# Fitting a minibinder to an AraC/XylS-type helix-turn-helix protein

The surface covered by the binder lay toward the C-terminal end of the target, where several helical segments, a short loop and the chain's tail presented a mixture of nonpolar and polar groups. The target was an HTH araC/xylS-type domain-containing protein from unclassified Ignavibacteriota, possibly represented here by just one domain.

Target sequence: METVENIYHSDMKNDDICVNLYDKDLLEKFILCLLKDIKYSRSVKYYAEILAVSTKKLNYITKKYFGKTAKVYIEERIIENSKKLLSDTPYTVKQISYSMGFTDPTNFNKFFKKHTYITPLMFRQQFIKEHFNHI

The binder was a helical miniprotein of 91 residues.

Starting sequence: EEEEEEGFDFKEAFEELMESPDKLEKLEALLKKLKKKGKKKPKVLRRFRYMVLYVYSVEEEQGGSEESLERLRKIHDYVMKEIKEAEKEEQ

Modelled complex:
């Protein structure tokens, strides 16, 4: 199970970056918000409003500390959640796409391939083959 | 006590499944064999779960019918229930 602390440390651009307590609190709350309810259909503005900050502020801190815009960061979190669903459930790629907030499964397939360079089904098959013997 | 995993080569069974032209039928035959045995170790059930997930992915890629996918979902649900019960009994 991923924790806020694990995700925060994994996603920091540089371990040597000094983070003030306000920025750290905001980043951790952003990660927590994504862990609870991440959807492709939700905008950066949606998450900024939950966090009571402007989109400009949210983008500033994600760029400063994670090296990427809030939108790119959200997209990467969606990819990580999709990988978990592909690995651990027998749901169709179509069902997974809807759960991640895509209205059109073909857009999910393009999105996933753009970020991972393989299709969701290829990812599922590779994962199963690699992990079968770990038991 | 379960000795079937020592006399049953799961790697070989998975390889046969991967090469089978009738993967769903093969998986269902393995399920029947699994059901005939008494209580099962969680390890055996988890390996079978991976076989179910593999066949599911192949059926999805080949444009398998909703009926075939639903059959696989039911098999997966059964195996998850058995894993849960087997782990509970070990506590």
């Amino acid at each position: 199970m991923e924790t806020v602390e694990n995700i925060y440390h994994s996603d920091m651009k540089n371990d040597d970056i000094c983070v003030n307590l306000y920025d750290k609190d905001l980043l951790e709350k952003f990660i927590l918000c994504l862990l609870k309810d991440i959807k492709y259909s939700r905008s950066v503005k949606y998450y900024a409003e939950i966090l009571a900050v402007s989109t400009k502020k949210l983008n500033y801190i994600t760029k400063k500390y994670f090296g990427k815009t809030a939108k790119v960061y959200i997209e990467e979190r969606i990819i990580e959640n999709s990988k978990k669903l592909l690995s651990d459930t027998p749901y169709t790629v179509k069902q997974i796409s809807y759960s991640m907030g895509f209205t059109d499964p073909t857009n999910f397939n393009k999105f996933f391939k753009k970020h991972t360079y393989i299709t969701p089904l290829m990812f599922r098959q590779q994962f199963i083959k690699e992990h079968f013997n770990h038991i | 006590e379960e000795e079937e995993e020592e006399g049953f080569d799961f790697k070989e069974a998975f390889e046969e499944l991967m090469e089978s032209p009738d993967k769903l039928e093969k998986l269902e035959a393995l399920l029947k064999k699994l059901k005939k045995k008494g209580k099962k170790k969680p390890k055996v059930l988890r390996r079978f779960r991976y076989m179910v997930l593999y066949v599911y992915s192949v059926e999805e890629e080949q444009g398998g019918s909703e009926e075939s996918l639903e059959r696989l979902r039911k098999i997966h649900d059964y195996v998850m229930k058995e894993i849960k019960e087997a782990e509970k009994e070990e506590q």

All structures, and all verdicts on whether binding rose, fell or held steady, came from computation rather than measurement. Every change was made in the binder, and each design was compared with the baseline, the best design up to that point.

## Design 1: phenylalanine in place of Glu60

This change in helix 3 was predicted to make binding much weaker. Glu60 had formed a salt bridge with the target's Arg124 and a hydrogen bond to its Val93 backbone, while lying against Thr92, Val93 and Leu121. A phenylalanine ring can supply neither polar interaction, which probably explained why the variant could not be placed reliably on the target. Glu60 stayed.

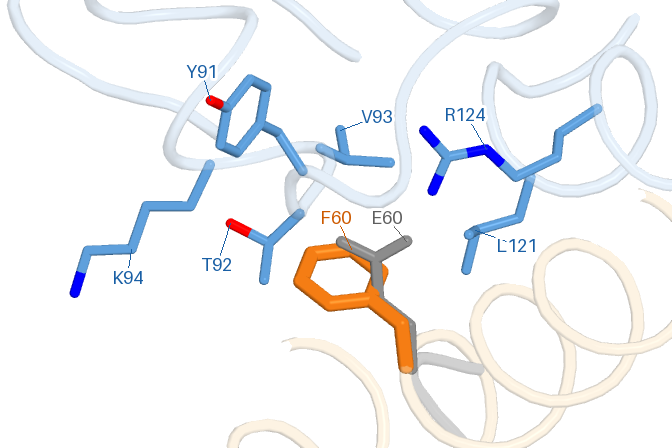
Phenylalanine (orange, as for all new side chains) in place of Glu60 (gray, as for old ones), overlaid on the earlier pose near target residues (blue) including Val93, Leu121 and Arg124. In every panel, a dashed line is a polar contact in that particular model; the description keeps to bonds found in a majority of the models.

## Design 2: phenylalanine in place of Tyr56

The modelled interaction became much stronger. Tyr56, in helix 3, had rested on the target's Pro90, Tyr91 and Thr92 and hydrogen-bonded to the Pro90 backbone. Phenylalanine kept the packing without the hydroxyl. The binder's Arg73 now met Pro90 and bonded to its backbone, and Ser57 gained a hydrogen bond to the target's Gln125, although Leu53 lost touch with the target's Ile128. Removing the hydroxyl may have freed the loop backbone for a better partner. This design became the baseline.

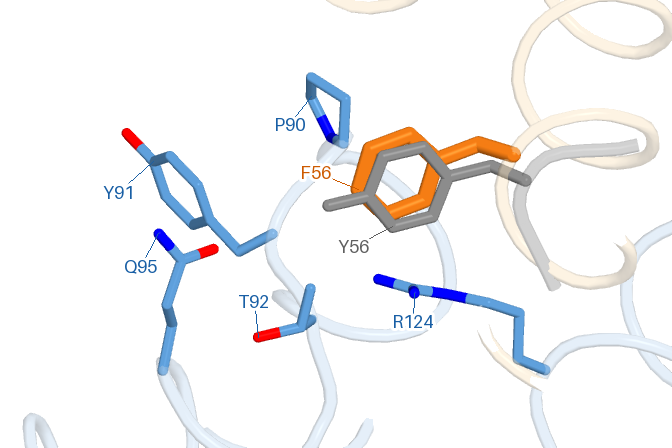
Phenylalanine in place of Tyr56, beside the target's Pro90, Tyr91 and Thr92.

## Design 3: isoleucine in place of Lys11, glutamine in place of Leu53

The predicted effect of this pair was strongly negative. Lys11, in helix 1, had only grazed the target's Phe132 and Asn133, whereas Leu53, in helix 3, had packed against its Thr89 and Pro90. The variant had no dependable pose. Putting a polar amide into a packed position was a plausible cause, but the two changes were not separated, and neither was kept.

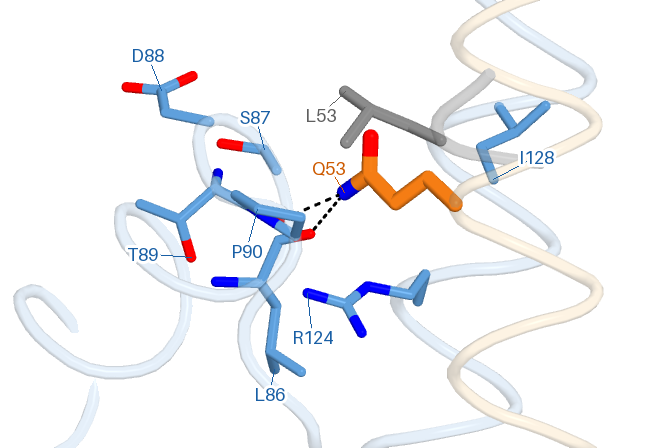
Glutamine in place of Leu53, near the target's Thr89, Pro90 and Ile128.

## Design 4: leucine in place of Phe56

With leucine here, the binder was predicted to bind more weakly. The side chain reached only the target's Pro90, giving up Tyr91 and Thr92. The binder's Arg73 also left Pro90, and Glu60 lost its salt bridge, while Phe14 gained contact with the target's Ile128. Being hydrophobic was apparently not enough, since a branched side chain covered less of the loop than a flat ring. Phe56 remained.

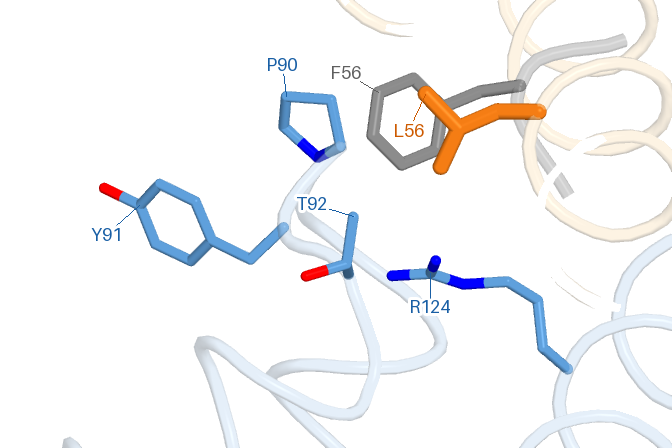
Leucine in place of Phe56, with the target's Pro90, Tyr91, Thr92 and Arg124.

## Design 5: alanine in place of Gly64

Predicted binding was essentially unchanged. Neither residue at this loop position made lasting contact with the target. Elsewhere, the binder's Leu53 picked up the target's Asp88, while Tyr50 and Glu60 lost packing against the target's His131 and Val93, respectively. These shifts brought no net benefit, and the baseline stood.

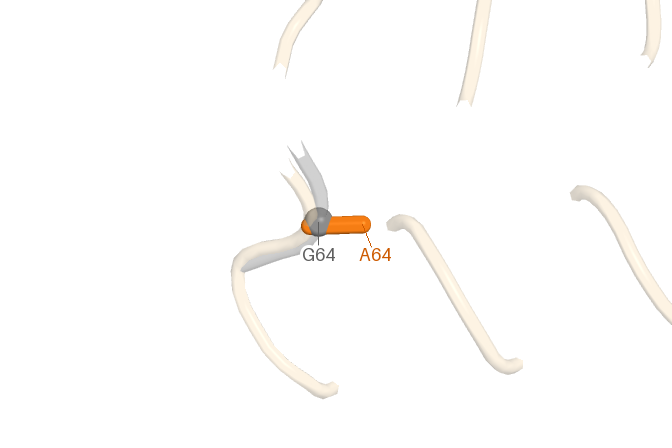
Alanine in place of Gly64, with no target residue close enough to draw.

## Design 6: glutamine in place of Lys11, proline in place of Glu61

Together these changes weakened the modelled interaction. Gln11 gained a hydrogen bond to the target's Asn133, and the binder's Arg49 formed a salt bridge with the target's Asp88. Pro61 still touched the target's Leu121 but lacked the glutamate's hydrogen bond to Gln125. The binder's Ser57 now bonded to Gln125 through backbone instead, and Tyr50 came away from the target's Ile128. Proline may have disturbed helix 3, though its share of the loss was not isolated. Both changes were dropped.

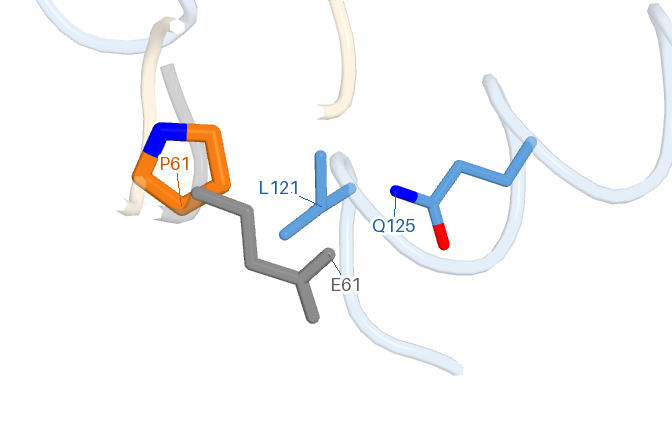
Proline in place of Glu61, beside the target's Leu121 and Gln125.

## Design 7: alanine in place of Phe56

This design was predicted to bind far more weakly. Where the ring had covered the target's Pro90, Tyr91 and Thr92, a methyl group scarcely reached Pro90. The binder also lost the Glu60 salt bridge, the Arg73 bond to Pro90 and the contact of Met18 with the target's Lys129. As with leucine, shrinking this side chain seemed to loosen other contacts too, so phenylalanine was retained.

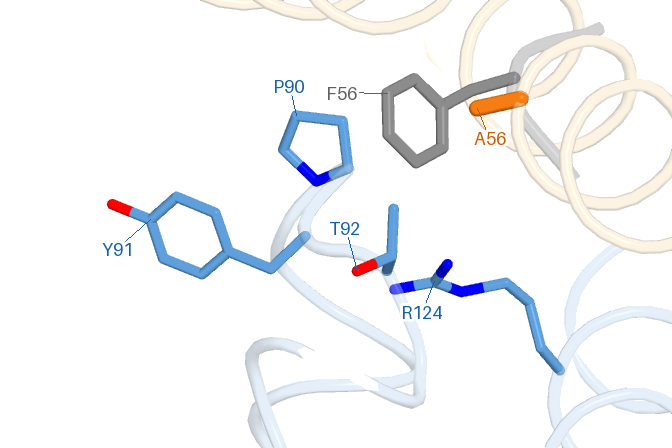
Alanine in place of Phe56, facing the target's Pro90, Tyr91 and Thr92.

## Design 8: valine in place of Leu69

The predicted effect of this helix 4 change was strongly negative. Leu69 had merely brushed the target's Thr92, valine made no steady contact, and the binder's Phe56 even gained packing on the target's Arg124. The contacts did not explain so large a loss. Valine, being shorter and less suited to helices, may have supported the binder's own fold less well. It was not kept.

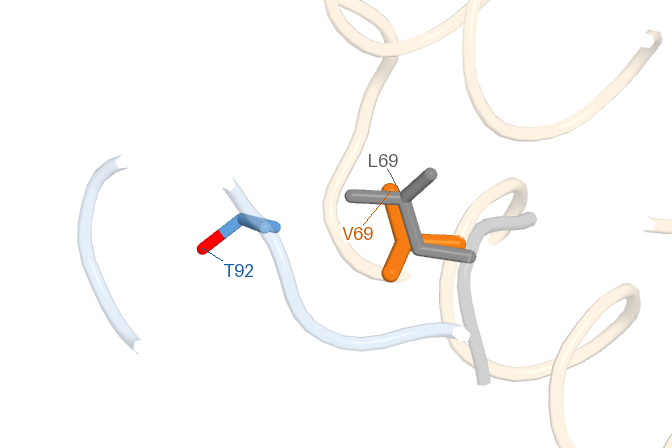
Valine in place of Leu69, near the target's Thr92.

## Design 9: asparagine in place of Arg47

Here the binder was predicted to bind more tightly. Arg47, in helix 3, had lain against the target's Phe132 and Ile135. Asparagine kept Phe132 and added a hydrogen bond to His131. The binder's Tyr50 also let go of Ile135, but Phe14 gained the target's Ile128 and Lys129. A short polar side chain may have allowed a closer fit against this target helix, at the expense of the tail. This became the baseline.

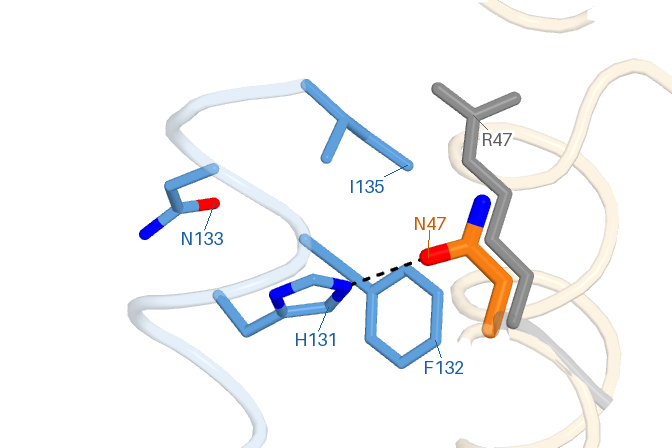
Asparagine in place of Arg47, with the target's His131, Phe132 and Ile135.

## Design 10: histidine in place of Met18, tyrosine in place of Phe56

The modelled interaction became much weaker. Met18, in helix 1, had packed on the target's Lys129, which histidine hardly reached. Tyr56 held no steady contact, and the binder's Arg73 lost both Pro90 and a hydrogen bond to Gln95 on the target. The result agreed with the preference for phenylalanine in design 2, although histidine could also have contributed. Neither change was carried forward.

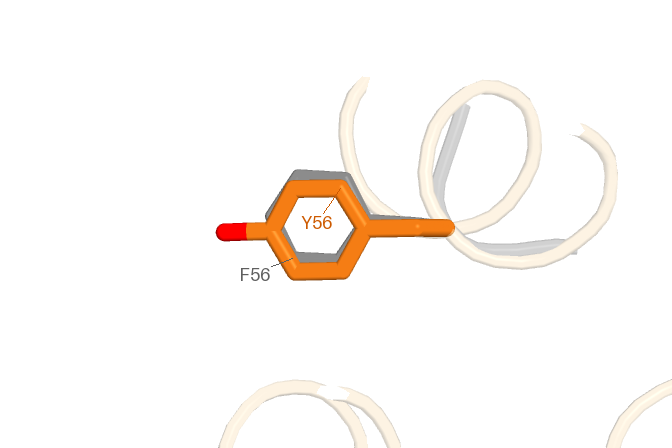
Tyrosine in place of Phe56, with the old binder overlaid on the new pose and no target residue close enough to draw.

## Design 11: isoleucine in place of Met51, serine in place of Met80

For this pair, the predicted effect was positive. Ile51, in helix 3, packed on the target's Phe132 as methionine had, and position 80, in helix 4, made no steady target contact in either form. The binder's Leu53 moved from the target's Pro90 onto Ser87, Arg124 and Ile128, while Arg49 released the target's Asp88. A subtle reseating of helix 3 may have buried the leucine better, but neither change could be credited alone. Both entered the baseline.

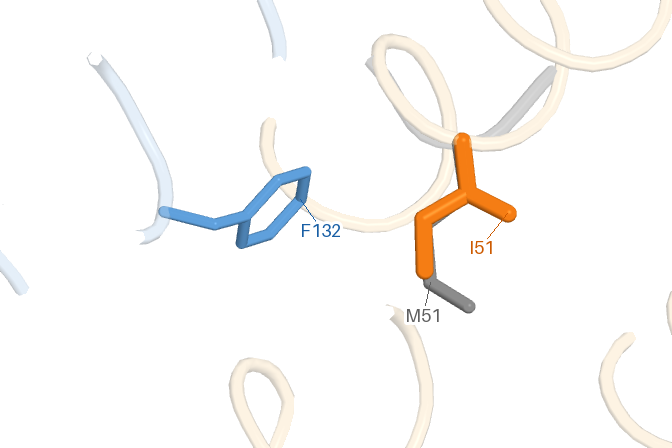
Isoleucine in place of Met51, against the target's Phe132.

## Design 12: glutamine in place of Leu53

On its own, this change was predicted to weaken binding greatly. Glutamine touched Pro90 instead of the leucine's target partners, Ser87, Arg124 and Ile128. Nearby, the binder's Tyr54, Phe56 and Ser57 lost packing on the target's Ile128, Tyr91 and Arg124, respectively. An amide is costly to bury without hydrogen-bond partners, which suggested that this site needed a nonpolar side chain. Leu53 stayed.

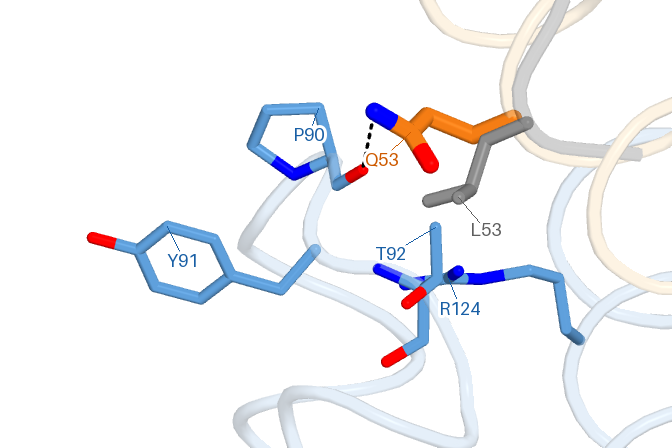
Glutamine in place of Leu53, with the old binder overlaid on the new pose near the target's Pro90, Tyr91, Thr92 and Arg124.

## Design 13: valine in place of Leu34, threonine in place of Val44

The modelled interaction stayed about the same. These positions, in helices 2 and 3, had no lasting contact with the target before or after, and the changes were not adopted.

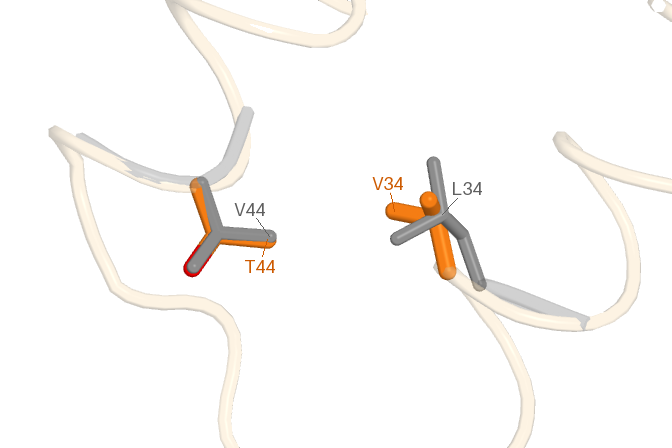
Valine in place of Leu34 and threonine in place of Val44, with no target residue within drawing range.

## Design 14: lysine in place of Leu53, isoleucine in place of Tyr54

Much weaker binding was predicted for this design. Leu53 had packed on the target's Ser87, Arg124 and Ile128, and Tyr54 on its Gln125, Ile128 and Lys129. No reliable pose emerged for the variant. Lysine would bring positive charge close to Arg124, and isoleucine would offer less surface than the ring, so either could have done harm. The baseline was kept.

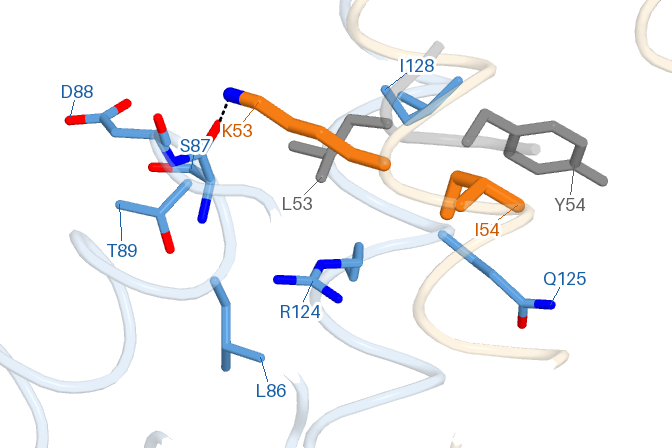
Lysine in place of Leu53 and isoleucine in place of Tyr54, near the target's Ser87, Arg124, Gln125 and Ile128.

## Design 15: alanine in place of Gly64, phenylalanine in place of Tyr78

The predicted effect was neutral. Neither the loop position nor position 78, in helix 4, engaged the target steadily with either side chain. Both changes were left out.

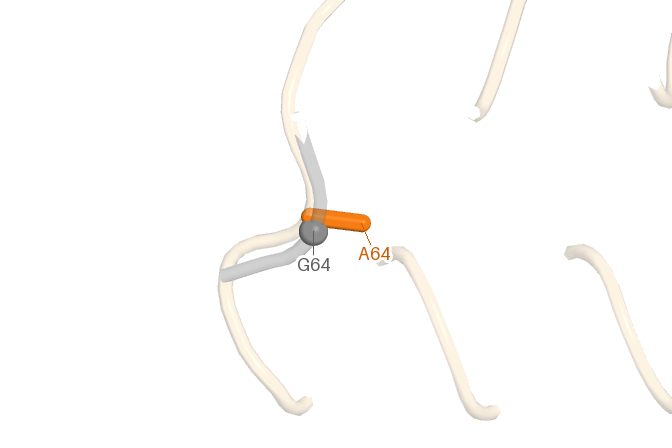
Alanine in place of Gly64, with no target residue near enough to show.

## Design 16: arginine in place of Lys43

The binder was predicted to bind about as tightly as before. The change preserved a positive charge in helix 3, at a position with no stable target contact in either form. Lysine remained.

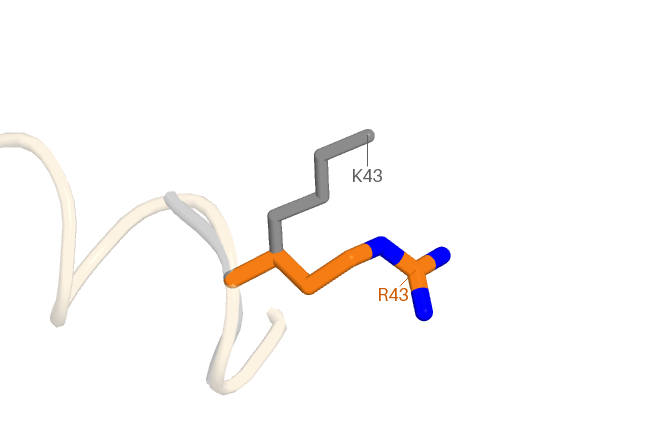
Arginine in place of Lys43, with no target residue close enough to draw.

## Design 17: alanine in place of Val52, arginine in place of Gln62

Modelled binding held steady. Neither helix 3 position made persistent target contact before or after. The binder's Arg73 lost its hydrogen bond to the target's Gln95, which suggested that this bond mattered little. The baseline did not change.

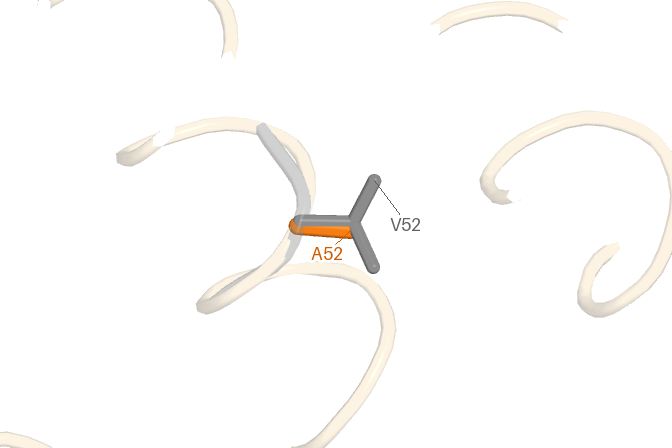
Alanine in place of Val52, with no target residue within drawing range.

## Design 18: leucine in place of Glu59

This change had no appreciable predicted effect. Although next to Glu60 in helix 3, position 59 made no steady target contact as glutamate or leucine, so the added hydrophobic surface apparently found no partner. It was not adopted.

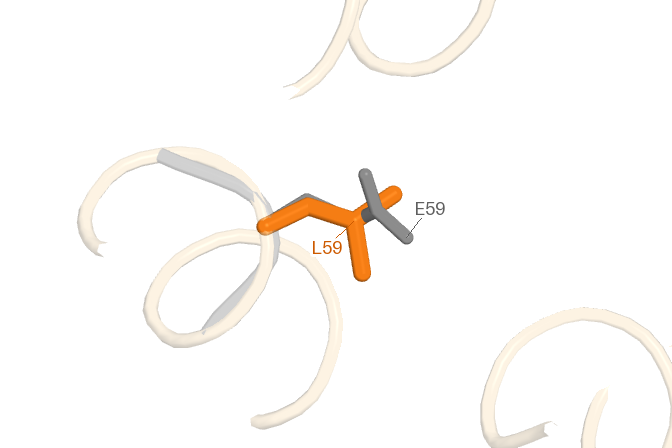
Leucine in place of Glu59, with no target residue near enough to show.

## The overall best design

Design 11 was the best overall, with a confidently modelled interface and much tighter predicted binding than the start. It carried asparagine in place of Arg47, isoleucine in place of Met51, phenylalanine in place of Tyr56 and serine in place of Met80.

Final sequence: EEEEEEGFDFKEAFEELMESPDKLEKLEALLKKLKKKGKKKPKVLRNFRYIVLYVFSVEEEQGGSEESLERLRKIHDYVSKEIKEAEKEEQ

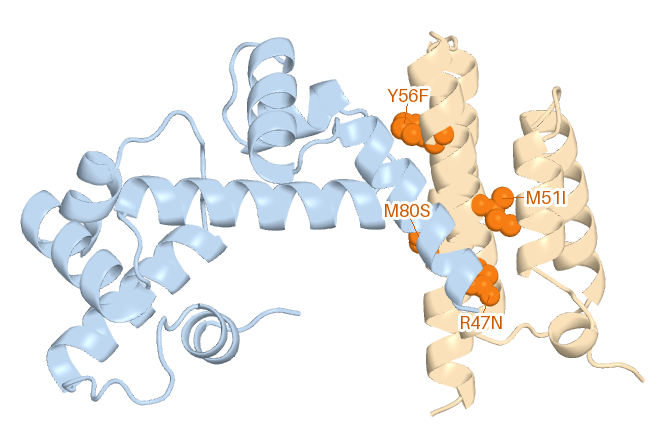
The whole final complex, with the target pale blue, the binder pale orange and side chains that differ from the start as orange spheres.

## What this target wanted from a binder

The predictions favored an interface carried mainly by the binder's helix 3. Position 56 did best with phenylalanine over the target's Pro90, Tyr91 and Thr92, leaving the Pro90 backbone available to the binder's Arg73. Position 53 favored nonpolar leucine, seated against the target's Ser87, Arg124 and Ile128. Position 60 favored glutamate, which paired with the target's Arg124 and Val93 backbone, and position 47 preferred asparagine, which bonded to the target's His131.

Around these, the binder's Phe10, Phe14, Met18, Tyr50, Ile51 and Tyr54 covered the target helix bearing Ile128, Lys129 and Phe132, while Ser57 and Glu61 hydrogen-bonded to its Gln125. None of these was changed alone, so their individual needs were less certain.

The predictions argued against a smaller or hydroxyl-bearing side chain at 56, a polar one at 53, phenylalanine at 60, valine in place of Leu69 and, more tentatively, proline at 61. Most changes away from the interface made little predicted difference.